The target, a DUF2241 domain-containing protein: MSGERDLDKLQRHLAPTLHPETFVYCSFPDFRLPPGLEPICTFREAEGLTAIVEQAAADRVEVPHVFKARMITLTVHSSLEAIGLLASVATSLATAGIPCNAVAAYHHDHLFVPNELADQALSVLHGIATDRASMPTAAR

The starting binder, an antibody Fv: VH: QVQLQQPGAELVKPGASVRLSCKASGYTFTNYYMYWVRQRPGQGLQSIGGIDPEDGKTNFNERFKTKATLTVDKSSSIAYLQLNSLTSEDSAVYYCTRGQLGSNSPILEYWGQGTLVTVSA VL: DIQMTQTTSSLSASLGDRVTISCRASQDVYNQLNWYQQKPDGTVKLLIYYAKKLHSGVSSRFSGSGSGTDYSLTIKNLEQEDIATYFCQQAFRYSGTFGGGTKLEIK

Predicted complex (target, then binder):
């Protein structure tokens, strides 16, 4: 049994960590991964194999990509059955005008936000924890 | 209506430089990579390189790294290809062409009509 | 650099015919292969991307096939407006190398 399910605890203890790498999205229409990429995430879609890779790796092999992003890991250990955490996070980022693409992985949720908005996104996420700490529990 | 407008012709002397323009309209200029393609008389298409109009970053085919410079004017929605140290081998039609939304993939959806560059003594 | 070869430089056919234009890559391009039409007046249009996907507004008389290093463009029920030169292009790398082109003439 792993992961916290209580939304209020999850929000108070988000503990977001901004990773130093820049990531990009690639799509491979024949569902095969070219050598030299080592994606951190793949997802099979009708149109092809989506791969999230470090930008440096994609540029080294000159593979085209979209969405230059930074990854923020929510280091709180959330349950896959938890309700509302990603919705809350995505809503806060949307209110700040920040695109957010999430991977809800086995141990953590990971957010991909535009490279140029990464510091602002991190501030928004820290604000979630601060705001929850000052709210009465019954009002949540 | 996406349009890429290019001047029809340029006559230049060997050794000179020329700057070719491509005026974009009908879309948000900074959201799409702009590419440039050369076609010598009676020959096929050669990719030169592309530019992200948002930040000015470029990629070049190796053969053009020292021959060509790509720039943009965001406020006017104009892309530029500058060609240096012209020789008769640079006589060709030069196309600007637009990629897909947010992508540096060379899937070239819209094309200008091309500018004929003639290098003649 | 990825080399794209169209061994047939010129092709003659009759109205209503079905023709196939071949393209070979020097290495696997993972179905990231496009086809373009260049009319005699110089106008260029994207026909097919990802080897098989029809671009918006392109007639279903055009189709693409192939994988790995070998690709084909098929045009069925040839019409007068199909007089053009057809180019393949790899989009596996952002260098976007083109083939030499195949000129289609209608006799």
């Amino acid at each position: 049994m792993s992961g916290e399910r209580d939304l209020d605890k999850l929000q108070r203890h988000l503990a977001p960590t901004l990773h130093p790498e820049t990531f990009v999205y690639c799509s491979f229409p024949d569902f095969r991964l070219p050598p030299g990429l080592e994606p951190i995430c793949t997802f099979r879609e009708a149109e092809g194999l989506t791969a999230i890779v470090e930008q440096a790796a994609a540029d080294r092999v000159e593979v085209p990509h979209v969405f230059k992003a930074r990854m923020i890991t929510l280091t709180v250990h959330s349950s896959l059955e938890a309700i509302g955490l990603l919705a809350s996070v995505a809503t806060s980022l949307a209110t700040a005008g920040i695109p957010c693409n999430a991977v809800a992985a086995y141990h953590h949720d990971h957010l991909f936000v535009p490279n140029e908005l990464a510091d602002q996104a991190l501030s928004v996420l820290h604000g979630i924890a601060t705001d929850r700490a000052s709210m009465p529990t019954a009002a949540r | 209506q996406v349009q890429l407008q290019q001047p029809g012709a340029e006559l230049v002397k060997p050794g000179a430089s020329v700057r070719l323009s491509c005026k974009a309209s009908g879309y948000t200029f900074t959201n799409y990579y702009m590419y440039w393609v050369r076609q010598r008389p009676g020959q096929g298409l050669q990719s030169i390189g592309g530019i992200d109009p948002e930040d000015g970053k470029t990629n070049f085919n190796e053969r053009f790294k020292t021959k060509a410079t790509l720039t943009v004017d965001k406020s006017s929605s104009i892309a530029y290809l500058q060609l240096n140290s012209l020789t008769s081998e640079d006589s060709a039609v030069y196309y600007c062409t637009r990629g897909q939304l947010g992508s540096n993939s060379p899937i070239l959806e819209y094309w200008g009509q091309g500018t004929l560059v003639t290098v003649s003594a | 650099d990825i080399q794209m070869t169209q061994t047939t430089s010129s092709l003659s056919a009759s109205l209503g015919d079905r023709v196939t234009i071949s393209c070979r890559a020097s290495q696997d391009v993972y179905n990231q292969l496009n086809w373009y039409q260049q009319k005699p007046d110089g106008t260029v249009k994207l026909l097919i991307y990802y080897a098989k996907k029809l671009h918006s507004g392109v007639s279903s008389r055009f189709s693409g096939s192939g994988s790995g290093t070998d690709y084909s463009l098929t045009i069925k029920n040839l019409e007068q407006e199909d007089i053009a030169t057809y180019f393949c292009q790899q989009a596996f790398r952002y260098s976007g190398t083109f083939g030499g082109g195949t000129k289609l003439e209608i006799k």

The site consists mainly of two target loops, one carrying P29, D30, R32 and P34, the other E62, V63, P64, H65 and V66, with K68 nearby. Numbering runs sequentially along each chain shown. All structures and effects on binding here are a prediction model's presumably reasonable guesses, and none is measured. Each step makes one or more swaps in the best design so far, called the reference.

## Step 1: Tryptophan and lysine

What comes of light-chain Y30W/R93K, where the tyrosine lies against target D30, R32 and P34 and the arginine against E62?

The variant is predicted to bind worse, so the starting design remains the reference. W30 keeps the same partners, while K93 stays on E62 and adds a hydrogen bond to the target's V61 backbone. These contacts do not explain the loss.

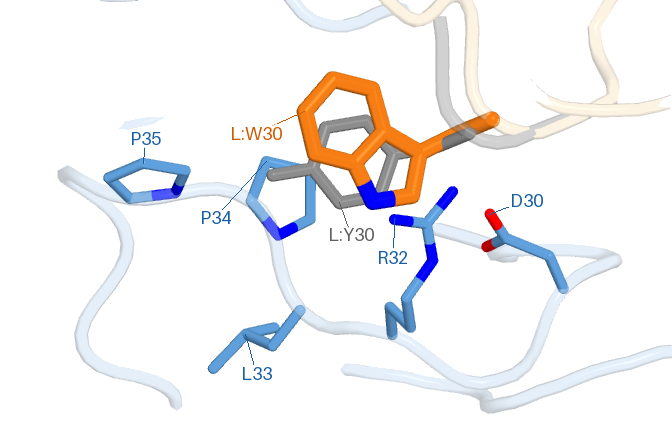
Light-chain Y30W, with the old side chain gray, the new one orange and target residues, including D30, R32 and P34, blue. Throughout, dashed lines are the polar contacts of just the one model drawn; only those that persist from model to model count as bonds in the text.

## Step 2: Glycine to glutamate

Heavy-chain G102 only grazes target H65, V66 and F67. What does G102E do?

It brings a predicted gain and is carried forward. The glutamate merely brushes V66, but light-chain Y94 gains a hydrogen bond to target D59 and packing with V63 and P64. Replacing a flexible glycine may steady CDR-H3 and help indirectly.

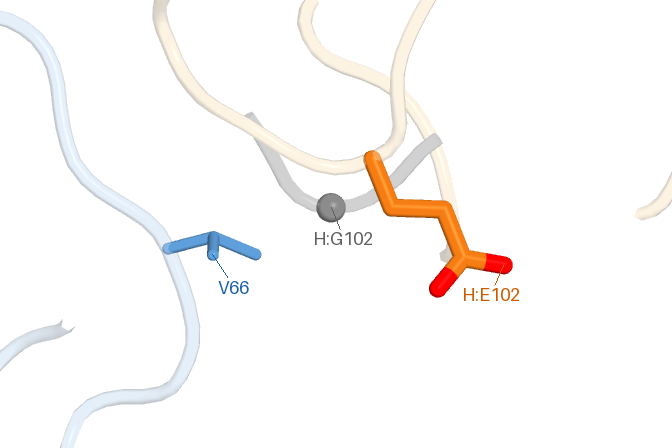
Heavy-chain G102E beside target V66.

## Step 3: A lysine in CDR-H3

How does heavy-chain S103K fare, given that the serine rests on target V66?

The calculation disfavors it, and it is dropped. Lysine still meets V66, but a salt bridge between heavy-chain D52 and target K68 disappears, suggesting a shift in how the heavy chain sits.

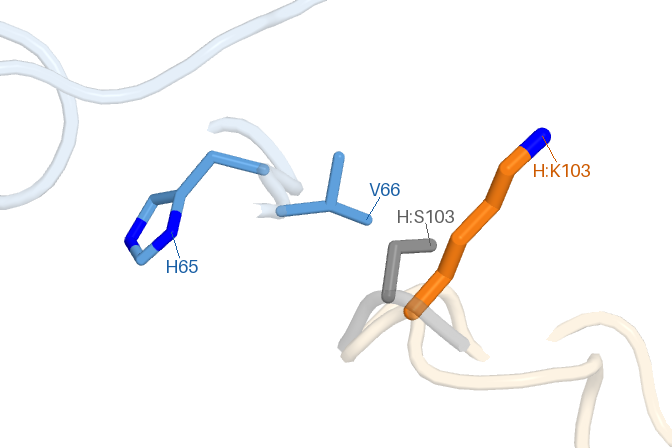
Heavy-chain S103K with target H65 and V66.

## Step 4: Two aspartates and a ring

Heavy-chain D52 and D55 form salt bridges with target K68, and light-chain Y30 covers target D30, R32 and P34. What follows from heavy-chain D52S/D55Y with light-chain Y30S?

This design is expected to be a much weaker binder and is set aside. The model cannot place it reliably on the target. Losing both charges, the ring, or all three could be responsible.

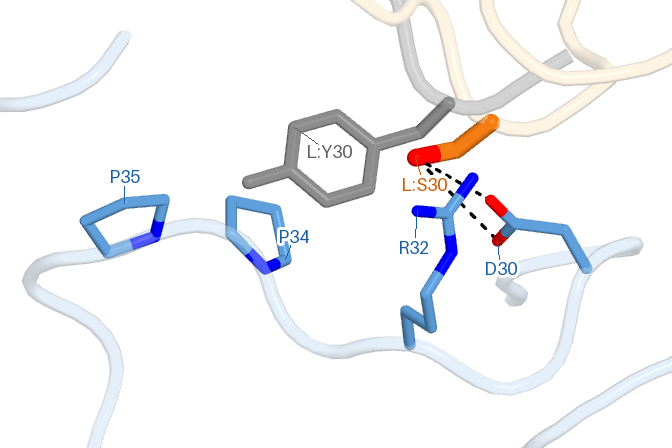
Light-chain Y30S with target D30, R32, P34 and P35.

## Step 5: Asparagine to arginine

Light-chain N31 sits against the target's acidic D30. What happens with N31R?

Binding is predicted to be worse, and the reference stands. Arginine does form a salt bridge with D30, but an exposed ion pair may not repay the cost of shedding water and immobilizing a long side chain.

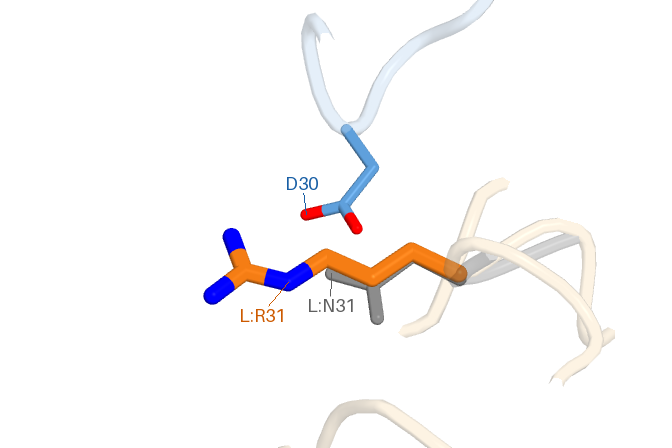
Light-chain N31R beside target D30.

## Step 6: Leucine and lysine

What about light-chain N31L/R93K, replacing residues that touch target D30 and E62 respectively?

The pair is favored by the calculation and enters the reference. L31 reaches target P29 as well as D30, and K93 makes a salt bridge with E62, while light-chain Y30 loses contact with target D30. Leucine plausibly suits proline's nonpolar ring. R93K also appears in step 1's loss, but neither swap is tested alone.

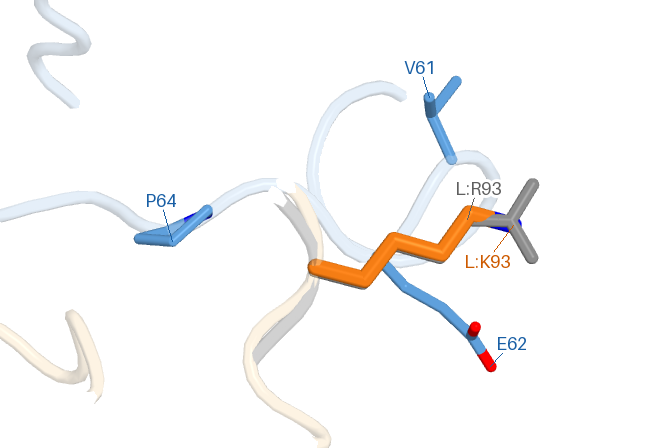
Light-chain R93K with target V61, E62 and P64.

## Step 7: Swaps in three loops

Light-chain Q32 touches target P29, and light-chain Y94 hydrogen-bonds to target D59 and the E62 backbone while lying along E62, V63 and P64. Heavy-chain N31 has no steady partner. What is the effect of light-chain Q32M/Y94L with heavy-chain N31D?

The result is predicted to bind better, and all three swaps are kept. M32 spans target P29 and P64, L94 retains the backbone bond and the packing with V63 and P64, and D31 remains unengaged. Light-chain K93 trades its salt bridge for a bond to the target's V61 backbone, and heavy-chain D55 loses its bridge to K68. Nonpolar packing across both target loops may outweigh the lost polar contacts, though no single swap can take the credit.

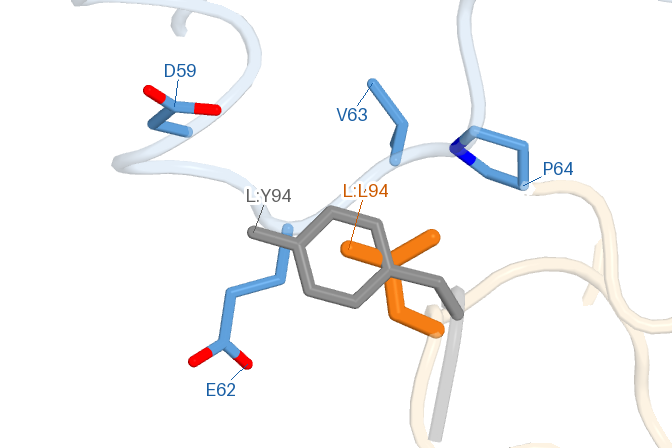
Light-chain Y94L with target D59, E62, V63 and P64.

## Step 8: Valine and leucine

Light-chain F92 nestles against target P34 and V63, while heavy-chain P106 skims P64. How do light-chain F92L and heavy-chain P106V turn out?

They bring a large predicted loss and are discarded. V106 now leans on P64, but L92 makes only glancing contacts. Heavy-chain S105 leaves P64, and heavy-chain N104 exchanges a bond to the H65 backbone for one to that of P64. Either the missing ring or a reshaped CDR-H3 could be the cause.

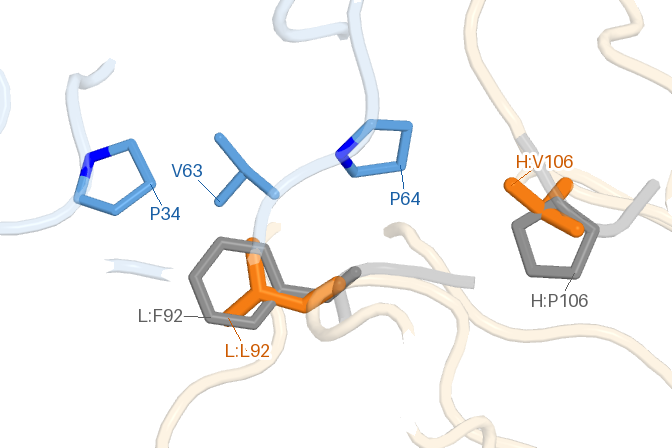
Light-chain F92L and heavy-chain P106V with target P34, V63 and P64.

## Step 9: Tyrosine to phenylalanine

Light-chain Y30 now rests on target R32 and P34. Does removing its hydroxyl with Y30F matter?

Predicted binding is about the same, and the reference keeps tyrosine. Phenylalanine touches the same residues, which suggests that the ring does the work.

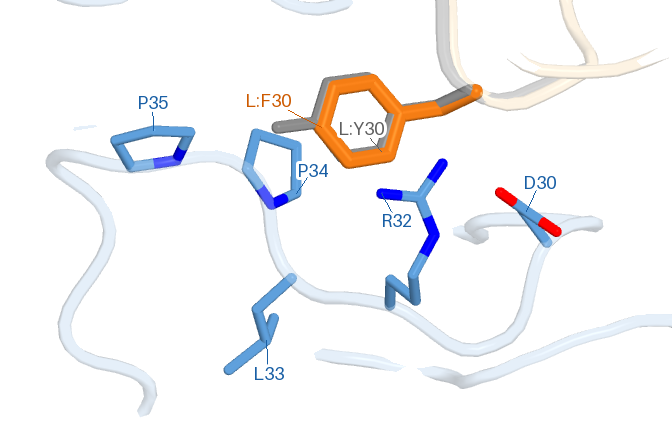
Light-chain Y30F near target R32, L33 and P34.

## Step 10: Branched side chains and an acid

Heavy-chain S105 contacts target P64, light-chain Y30 contacts R32 and P34, and light-chain L31 contacts P29 and D30. Where does heavy-chain S105E with light-chain Y30V/L31I lead?

By the model, this variant is far less likely to bind, so the reference holds. No dependable pose emerges to explain why, although valine would presumably cover less of the target than a ring.

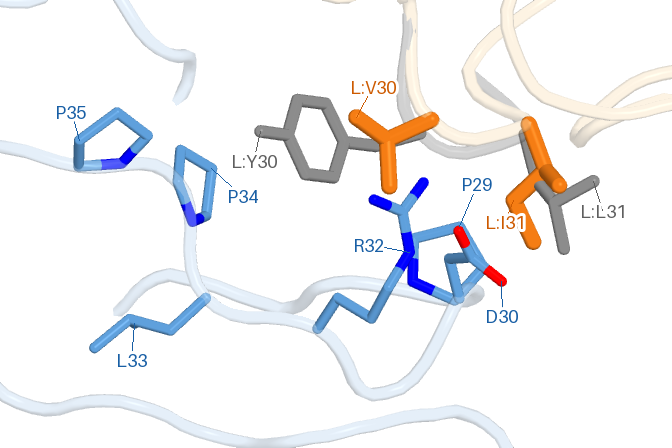
Light-chain Y30V/L31I laid onto the earlier design's pose, with target P29, D30, R32 and P34.

## Step 11: Exchanging rings and amides

Heavy-chain N104 hydrogen-bonds to the target's H65 backbone. Light-chain Y30 covers target R32 and P34, and light-chain L94 meets the E62 backbone, V63 and P64. What results from heavy-chain N104Y with light-chain Y30N/L94V?

The calculation strongly disfavors the set, and none is kept. Y104 lies on target S27 without the H65 bonds, N30 hydrogen-bonds to D30 and the R32 backbone but leaves P34, and V94 loses V63. The new polar contacts apparently cannot make up for these losses.

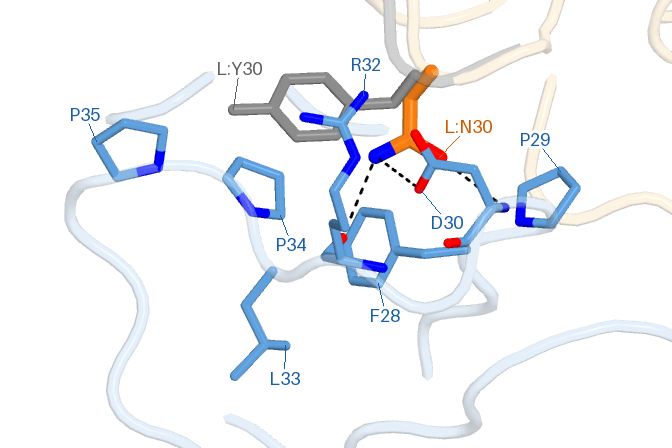
Light-chain Y30N near target D30, R32 and P34.

## Step 12: Valine and tryptophan

With heavy-chain S105 on target P64 and light-chain Y30 on R32 and P34, what do the bulkier S105V and Y30W do?

Together they are predicted to bind much worse, leaving the reference unchanged. V105 stays on P64, and W30 adds target D30 and P35, so the contacts offer no clear cause. Both designs containing Y30W lose ground, hinting that tryptophan fits poorly, but it is never tested alone.

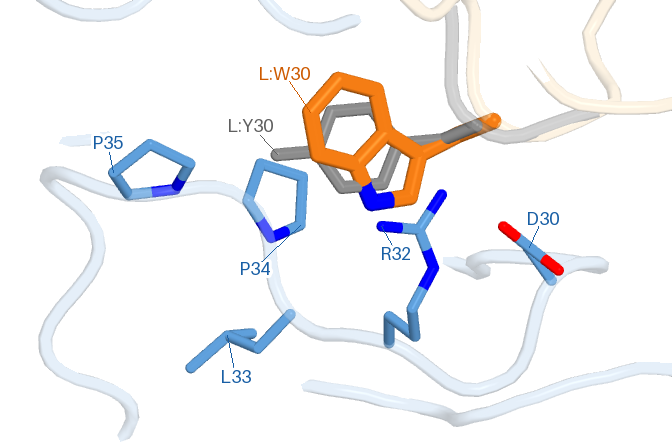
Light-chain Y30W with target D30, R32, P34 and P35.

## Step 13: Serine and glutamate

Heavy-chain N104 holds the target's H65 backbone, and light-chain Y30 lies across R32 and P34. What if they undergo N104S and Y30E?

A much weaker binder is expected, and the pair is dropped. S104 preserves the H65 bonds, whereas E30 touches target D30 and R32 but misses P34. Light-chain M32 and F92 also lose P64 and V63 respectively. This points tentatively to the exchange of a ring for an acid beside target D30.

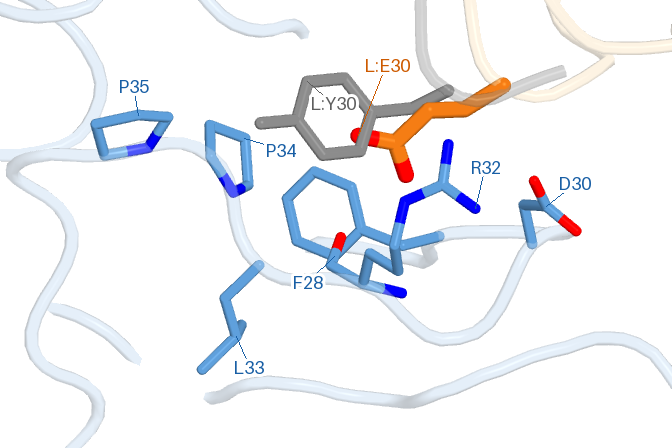
Light-chain Y30E near target D30, R32 and P34.

## Step 14: A threonine in CDR-L2

Light-chain Y50 leans on target P29. How does Y50T compare?

The calculation finds little difference, and Y50 stays. Threonine still reaches P29, so this contact seems not to require a ring.

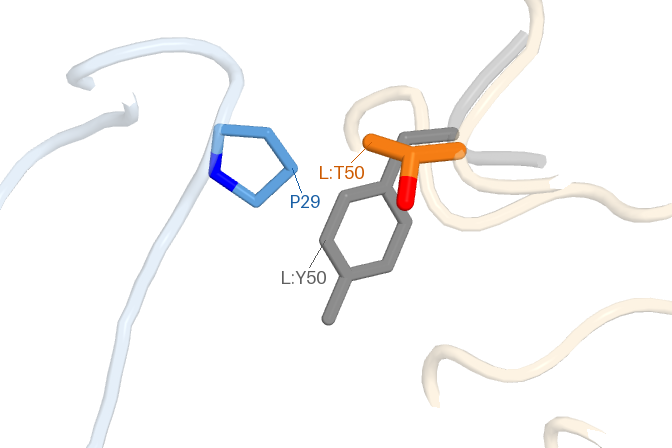
Light-chain Y50T beside target P29.

## Step 15: Two acidic positions

Heavy-chain E102 brushes target V66, while light-chain D28 forms a salt bridge with target R32 close to the like-charged D30. What do heavy-chain E102I and light-chain D28E bring?

The outcome is a predicted loss, and neither is adopted. I102 only grazes V66 and F67, and E28 keeps both charged neighbors. Such similar contacts leave the result unexplained.

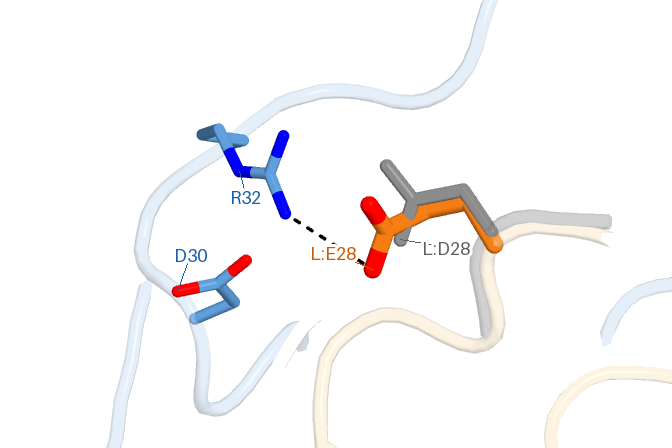
Light-chain D28E with target D30 and R32.

## Step 16: Two polar replacements

Heavy-chain L101 has no lasting target contact, and light-chain F92 sits on target P34 and V63. How do L101Q and F92D fare together?

The variant is far less likely to bind, by the model, and is rejected. Q101 remains unengaged, D92 scarcely reaches the target, and light-chain M32 and L94 lose P64 and V63 respectively. A charge probably disrupts this nonpolar cluster, and new heavy-chain bonds to target K68 do not rescue it.

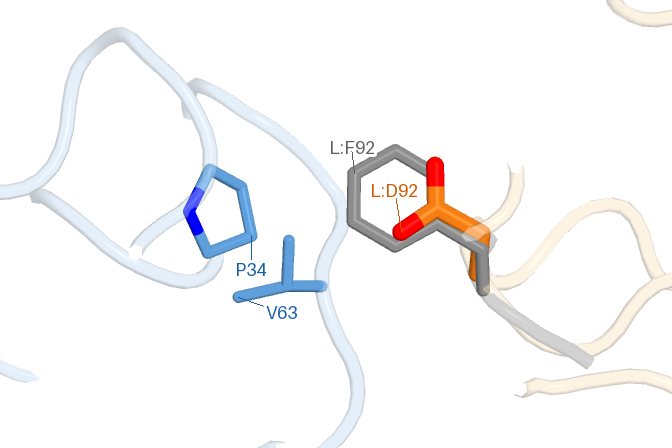
Light-chain F92D with target P34 and V63.

## Step 17: A longer amide

Heavy-chain N104 bonds to the target's H65 backbone through both its own backbone and its side chain. What does N104Q change?

It is predicted to bind worse, so asparagine remains. Glutamine touches P64 and H65 and hydrogen-bonds to H65, but the backbone-to-backbone bond is gone. The extra length may push the two backbones out of alignment.

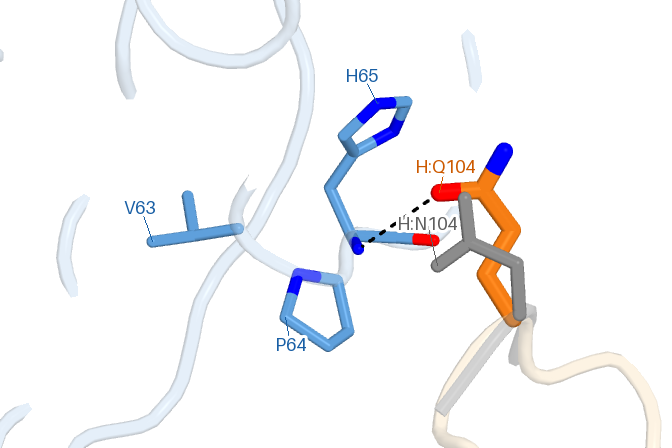
Heavy-chain N104Q with target V63, P64 and H65.

## The resulting design

The best design is the reference from step 7, carrying heavy-chain N31D/G102E and light-chain N31L/Q32M/R93K/Y94L. It is expected to be a much stronger binder than the start, and its interface is modelled with confidence.

Its sequence: VH: QVQLQQPGAELVKPGASVRLSCKASGYTFTDYYMYWVRQRPGQGLQSIGGIDPEDGKTNFNERFKTKATLTVDKSSSIAYLQLNSLTSEDSAVYYCTRGQLESNSPILEYWGQGTLVTVSA VL: DIQMTQTTSSLSASLGDRVTISCRASQDVYLMLNWYQQKPDGTVKLLIYYAKKLHSGVSSRFSGSGSGTDYSLTIKNLEQEDIATYFCQQAFKLSGTFGGGTKLEIK

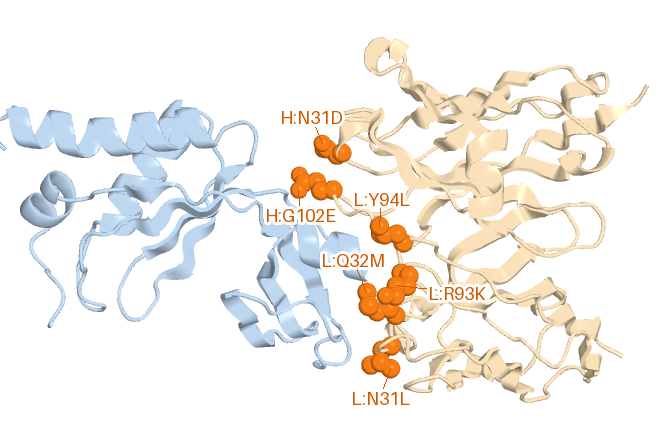
The whole final complex, with the target pale blue, the binder pale orange and side chains that differ from the start as orange spheres.

## What does this target want from a binder?

The predictions favor nonpolar cover over target P29, P34, V63 and P64, supplied mostly by the light chain. That means tyrosine or phenylalanine at light-chain position 30 and phenylalanine at 92, supported by L31, M32 and L94. Much of this evidence comes from combined swaps, so each residue's share is uncertain. Light-chain position 50 accepts either tyrosine or threonine.

The favored designs also keep backbone-to-backbone bonds from heavy-chain N104 to target H65 and from light-chain position 94 to target E62. At the edges, the best design has light-chain D28 paired with target R32 and light-chain K93 beside E62, and glutamate is preferred to glycine at heavy-chain 102.

The calculation disfavors designs with small, polar or oversized residues at light-chain 30, no ring at light-chain 92, arginine at light-chain 31, lysine at heavy-chain 103 or a larger side chain at heavy-chain 104. Extra salt bridges are a poor guide, since several variants gain them with target K68 and are still predicted to bind much worse.